# Fitting a minibinder to a DUF86 protein

How can a small helical protein grip a surface that is partly oily and partly charged? This site, on a DUF86 domain-containing protein from Thermosulfurimonas, mixes nonpolar side chains with glutamates, lysines and arginines. A binder must cover the former without stranding the latter away from water or a partner.

Target sequence: MFTLHHKERPSVERLKRKVEKLDRAVRKLKEVLSGNPWEVPEEVLVELRVKRFEYAFEALWQAAMAFLRERGLECASPRSCFEGLLREGVVSAEEEETSVRILRMRNTLVHVYDEEEARRLAEEIARGPYASLMEGILRELKKFACKEA

Starting binder, 78 residues: MKKSDRDEKIKRFIRAMRKLKKKVQRRRENDDDDDDDDEALFKRFIRLFIKYLDAEFFDDDPAELEREIEALIERIEA

All structures here are predictions, and every verdict on binding is computed from them rather than measured. Replacements are always in the binder, and each mutant is made from and compared with the incumbent, the best design so far.

## 1. D7W + K21H + D54F

Problem: Binder Asp7 grazes target Trp38, while binder Lys21 and Asp54 form salt bridges with target Glu43 and Arg52, respectively. What does D7W + K21H + D54F do?

Solution: Predicted affinity decreases sharply, and no reliable binding arrangement emerges. Removing the bridging charges may contribute, but the replacements cannot be judged separately.

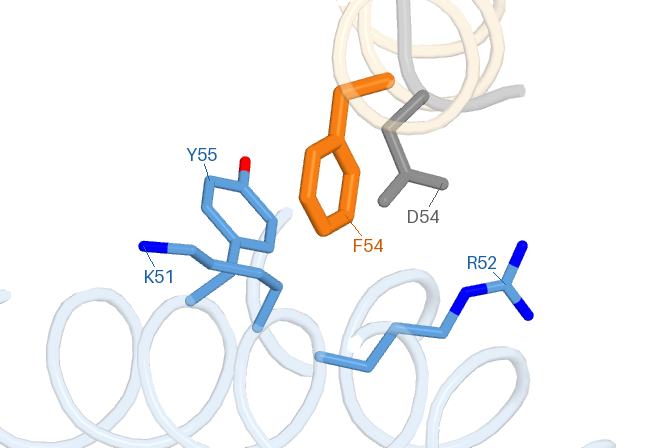
D54F near target Lys51, Arg52 and Tyr55, with the old side chain gray, the new one orange and target residues blue. The close-ups each come from a single predicted structure, whose polar contacts are dashed; the text follows the consensus of the predictions, so the two can differ.

## 2. D7Q + I50Y

Problem: Binder Asp7 lies at the edge of target Trp38, and binder Ile50 rests against target Glu47, Leu48 and Lys51. How does D7Q + I50Y compare?

Solution: Predicted affinity is essentially unchanged, so the incumbent stays. Binder Tyr50 keeps the same neighbors, suggesting that a ring fits there. Binder Gln7 finds no lasting partner.

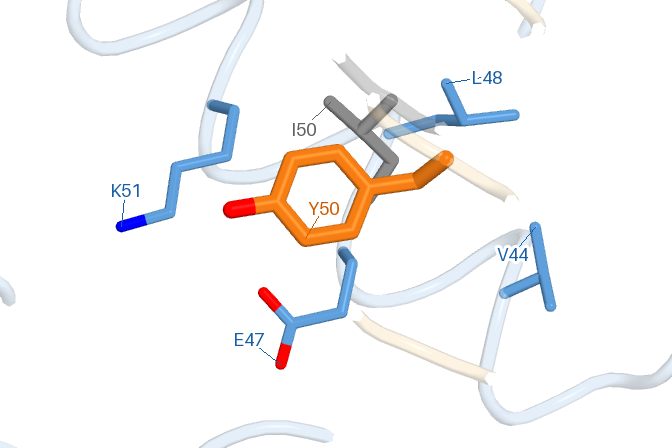
I50Y beside target Val44, Glu47, Leu48 and Lys51.

## 3. D7W

Problem: What happens when D7W alone enlarges binder Asp7, which only brushes target Trp38?

Solution: The replacement is predicted to destabilize the complex. Binder Trp7 does pack against target Trp38, and target Lys28 switches its salt bridge from binder Glu56 to Asp54. These contacts do not clearly explain the loss.

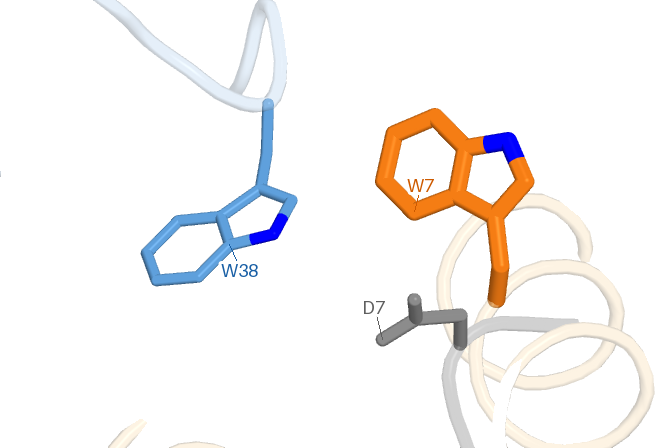
D7W next to target Trp38.

## 4. I14F + F42L

Problem: Binder Ile14 sits against target Trp38 and Val40, and binder Phe42 against target Glu43. What follows from I14F + F42L?

Solution: Predicted affinity falls steeply, and the mutant cannot be placed with confidence. A ring at binder position 14 may crowd the target loop, or position 42 may need its ring.

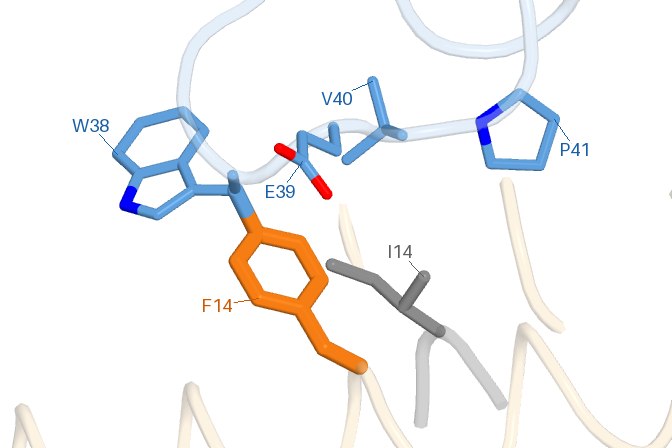
I14F by target Trp38, Glu39, Val40 and Pro41.

## 5. I10E + I14L

Problem: Binder Ile10 and Ile14 both touch target Trp38, and Ile14 also reaches target Val40. How does I10E + I14L fare?

Solution: The pair is predicted to destabilize the complex severely. Binder Glu10 has no steady partner, and binder Leu14 retains only target Trp38. Binder Leu53 also leaves that tryptophan. Trading a nonpolar contact for an unpaired charge is a plausible cause.

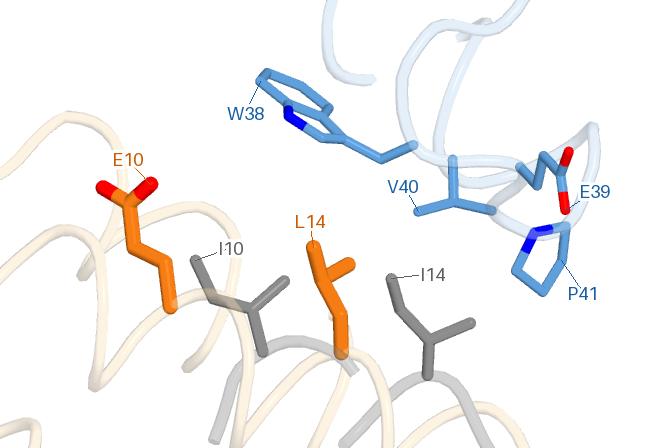
I14L and I10E with target Trp38, Glu39, Val40 and Pro41.

## 6. I10M + I14Q + R18T

Problem: Binder Ile10 and Ile14 cover target Trp38, while binder Arg18 hydrogen-bonds to the backbone of target Glu39 and lies against target Pro41. What is the effect of I10M + I14Q + R18T?

Solution: Predicted affinity decreases. Binder Met10 makes no lasting contact, Thr18 scarcely reaches the target loop, and Gln14 hydrogen-bonds to the backbone of target Trp38. That bond apparently cannot make up for the lost packing.

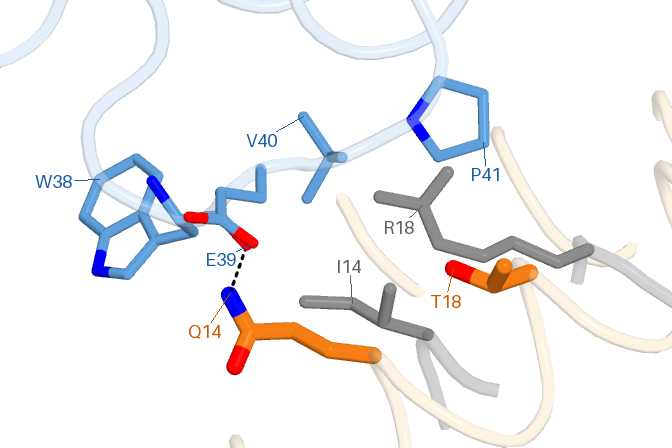
I14Q and R18T along target Trp38, Glu39, Val40 and Pro41.

## 7. L53D

Problem: Binder Leu53 nestles against target Trp38 and Leu48. What does L53D change?

Solution: A large decrease in affinity is predicted. Binder Asp53 forms salt bridges with target Lys28 and Arg52 and still touches Trp38, but no longer Leu48. Binder Ile10 loses target Trp38, and binder Glu56 loses target Lys28. Stripping water from a carboxylate beside nonpolar residues probably costs more than the new bridges return.

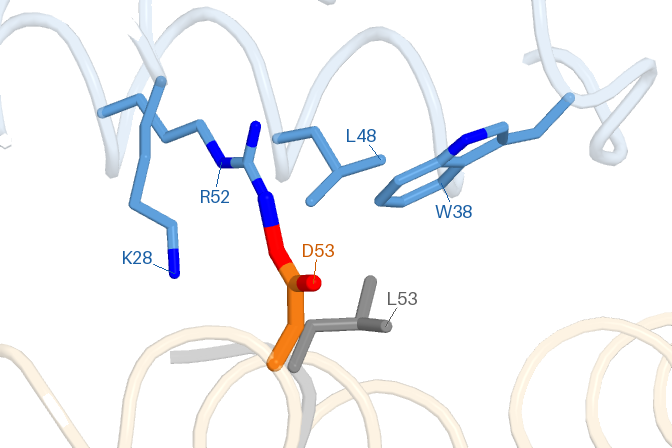
L53D among target Lys28, Trp38, Leu48 and Arg52.

## 8. R15G + I46Y

Problem: Binder Arg15 has no regular target contact, and binder Ile46 meets target Val44 and Glu47. What comes of R15G + I46Y?

Solution: This mutant is predicted to destabilize the complex. Binder Tyr46 keeps those neighbors and hydrogen-bonds to the backbone of target Glu43, but binder Phe42 and Phe49 lose their packing on target Glu43 and Val44, respectively. The ring may displace them, and glycine may weaken the first helix.

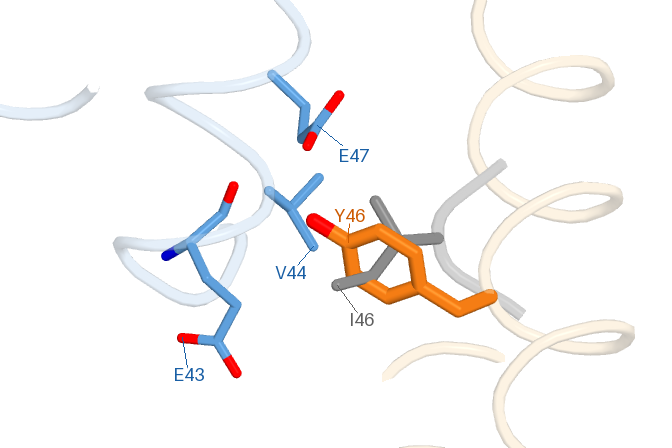
I46Y against target Glu43, Val44 and Glu47.

## 9. M17E

Problem: Binder Met17 lies across target Pro41 and Val44. How does the complex respond to M17E?

Solution: Predicted affinity goes down. Binder Glu17 keeps target Pro41 but loses Val44 and sits close to target Glu43. Repulsion between like charges and reduced nonpolar cover are likely reasons.

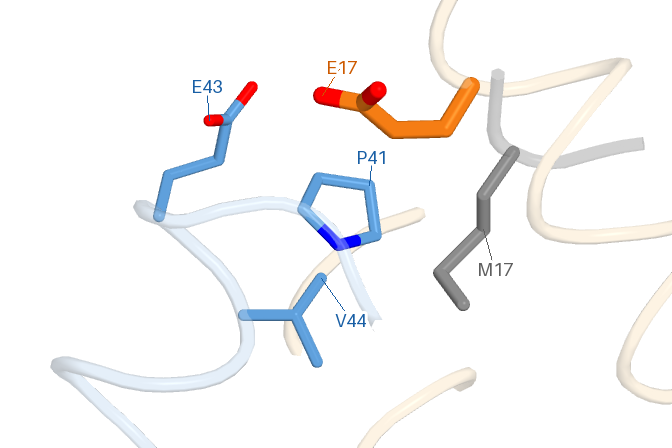
M17E near target Pro41, Glu43 and Val44.

## 10. I50K

Problem: Binder Ile50 contacts target Glu47, Leu48 and Lys51. Where does I50K leave predicted affinity?

Solution: It decreases greatly, and no dependable model of the complex results. Lysine could in principle pair with target Glu47, but its charge would also approach Leu48 and Lys51. Since tyrosine is tolerated here, charge is a likelier problem than size.

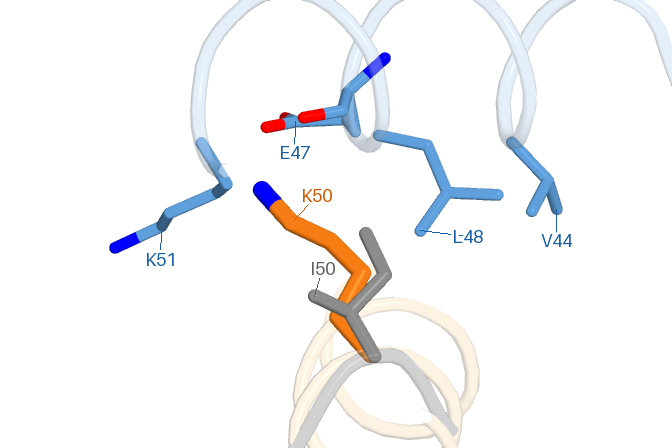
I50K, laid onto the earlier design's pose, with target Val44, Glu47, Leu48 and Lys51.

## 11. E56H

Problem: Binder Glu56 forms a salt bridge with target Lys28. What does E56H do?

Solution: Predicted affinity holds level, and the incumbent remains. Binder His56 makes no persistent contact, so the bridge seems dispensable, perhaps because water competes well for both charges.

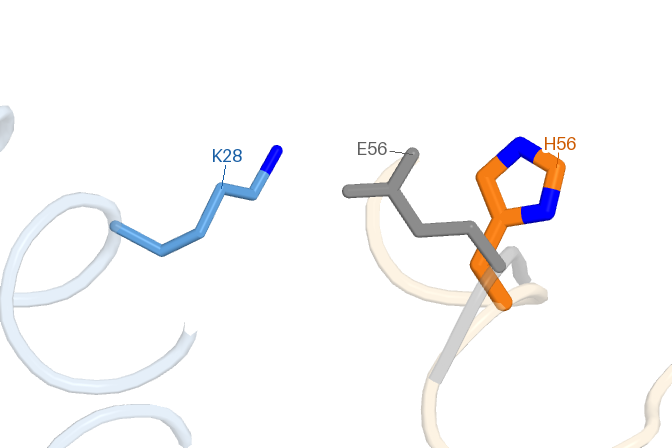
E56H near target Lys28.

## 12. F42Y

Problem: Binder Phe42 leans on target Glu43. What difference does the hydroxyl added by F42Y make?

Solution: It is predicted to stabilize the complex, and this mutant becomes the incumbent. Binder Tyr42 preserves the packing and adds a hydrogen bond to target Glu43. The gain probably comes from giving the glutamate a donor without disturbing the ring's fit.

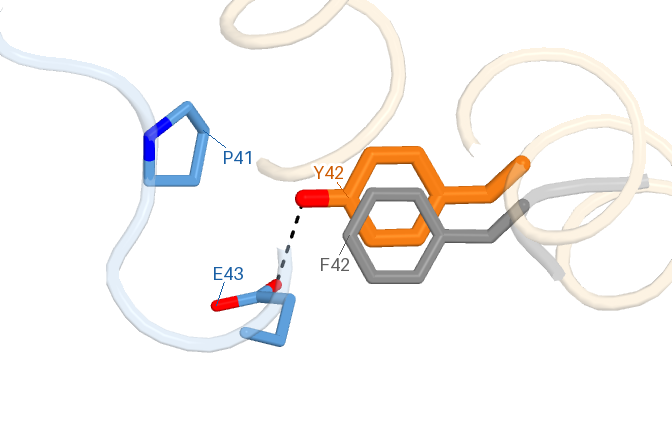
F42Y beside target Pro41 and Glu43.

## 13. K3D + I14L

Problem: Binder Lys3 has no stable target contact, and binder Ile14 packs against target Trp38 and Val40. How does K3D + I14L compare?

Solution: Predicted affinity increases, and both replacements join F42Y in the incumbent. Binder Leu14 holds both neighbors, while Asp3 has no partner. Binder Asp7 and Lys11 now pack against target Trp38 as binder Leu53 leaves it. The first helix may sit better, though neither replacement can be credited alone. This also casts suspicion on I10E in mutant 5.

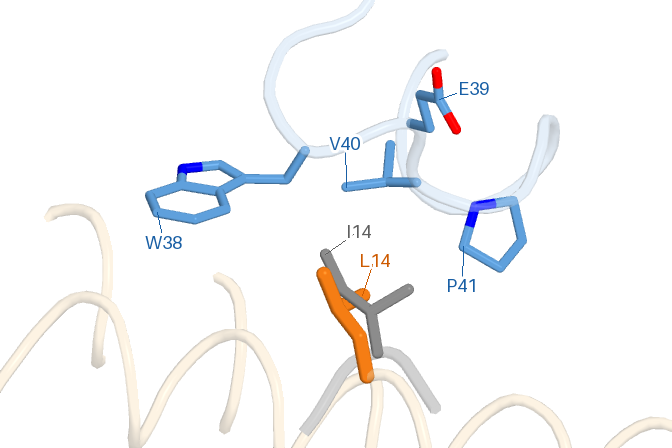
I14L by target Trp38, Glu39, Val40 and Pro41.

## 14. I10E + L41R

Problem: Binder Ile10 touches target Trp38, whereas binder Leu41 makes no steady target contact. What results from I10E + L41R?

Solution: The combination is predicted to destabilize the complex strongly. Neither new side chain finds a partner, and binder Asp7 and Lys11 slip off target Trp38. As in mutant 5, an unpaired glutamate in place of nonpolar packing is the likely liability.

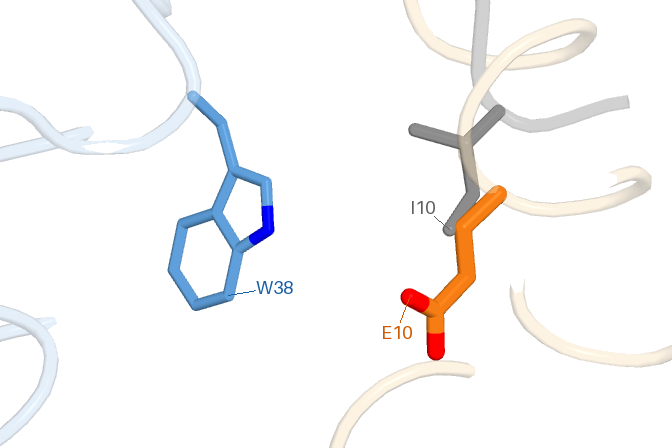
I10E next to target Trp38.

## 15. I46F

Problem: In the incumbent, binder Ile46 rests on target Val44. What does I46F do?

Solution: Predicted affinity drops markedly. Binder Phe46 spreads over target Glu43, Val44 and Glu47, but binder Tyr42 loses its packing on Glu43, and binder Phe57 loses a backbone hydrogen bond with target Tyr55. As with I46Y, a ring appears to unsettle its neighbors in this arrangement.

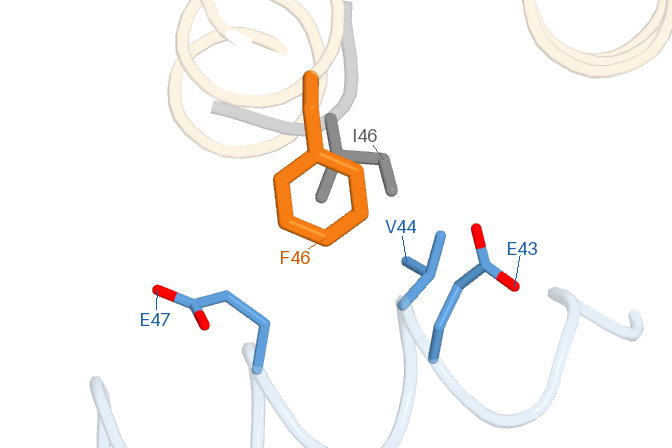
I46F against target Glu43, Val44 and Glu47.

## 16. I10E + I46F + I50F

Problem: Binder Ile10 contacts target Trp38, binder Ile46 target Val44, and binder Ile50 target Glu47 and Leu48. What is the outcome of I10E + I46F + I50F?

Solution: Together they are predicted to stabilize the complex, and all three enter the incumbent. The binder shifts on the target. Its Glu10 now forms salt bridges with target Lys28 and Arg52, and its Asp3 with target Arg24. Binder Phe46 covers target Glu43, Val44 and Glu47, while binder Phe50 covers target Glu47, Leu48 and Lys51.

The shift plausibly gives the glutamate the partners it lacked before and makes room for the rings. I50F is never tested alone, so the gain belongs to the combination.

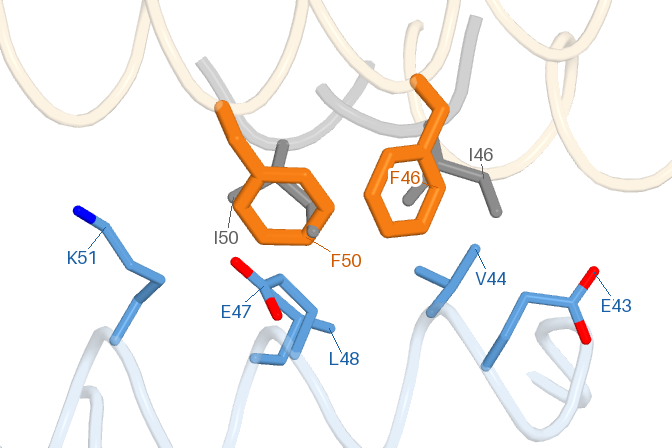
I50F and I46F along target Glu43, Val44, Glu47, Leu48 and Lys51.

## 17. L41R

Problem: Binder Leu41 has no regular contact with the target. How does L41R fare alone?

Solution: Predicted affinity stays about the same, and the incumbent is kept. Binder Arg41 also stays clear of the target, although binder Asp54 stops packing against target Tyr55. This further implicates I10E in mutant 14, with the caveat that the background differs.

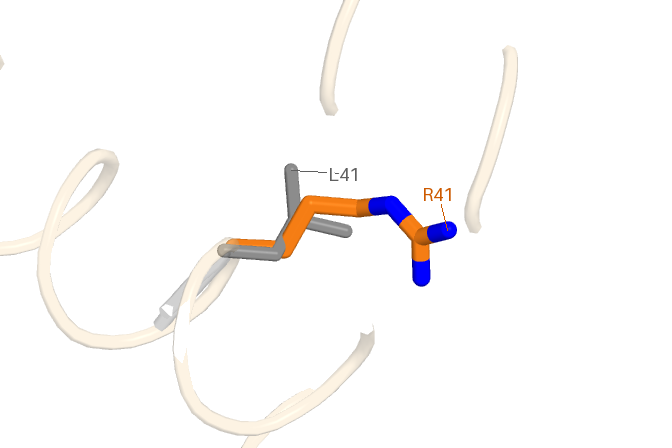
L41R, with no target residue close enough to be drawn.

## What this target wants

The best design is mutant 16, carrying K3D + I10E + I14L + F42Y + I46F + I50F. Its interface is modelled confidently, and its predicted affinity is far above that of the starting binder.

Final sequence: MKDSDRDEKEKRFLRAMRKLKKKVQRRRENDDDDDDDDEALYKRFFRLFFKYLDAEFFDDDPAELEREIEALIERIEA

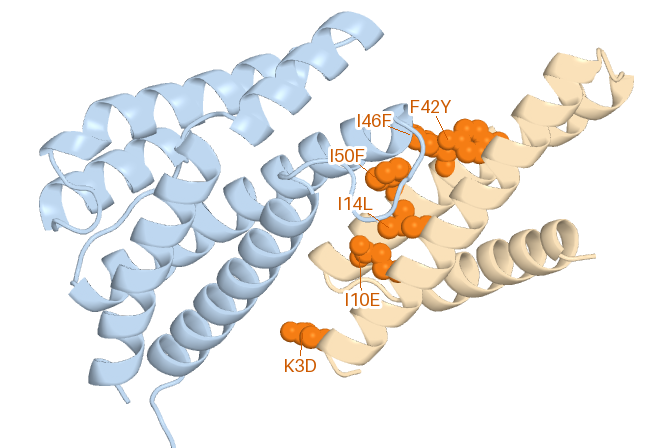
The whole final complex, with the target pale blue, the binder pale orange and side chains that differ from the start as orange spheres.

The predictions favor a nonpolar center: leucine at binder position 14 against target Trp38, Val40 and Leu48, and phenylalanines at 46 and 50, introduced together with Glu10, along the target helix from Glu43 to Lys51. Binder position 42 prefers tyrosine, which can both pack against and hydrogen-bond to target Glu43. Binder Leu53 and Phe57 rest against target Tyr55.

Around that center, the models favor complementary charges. Binder Asp3, Asp7 and Glu10 face the basic patch of target Arg24, Arg27, Lys28 and Arg52, and binder Asp54 pairs with target Lys51. Binder Arg18 and Lys21 pair with target Glu39 and Glu43, respectively.

The predictions argue against acids at binder positions 17 and 53, lysine at 50 and tryptophan at 7, while positions 41 and 56 tolerate the changes tried. Glutamate at 10 and a ring at 46 are favored only in the combination that shifts the binder, so each is best judged together with the pose it sits in.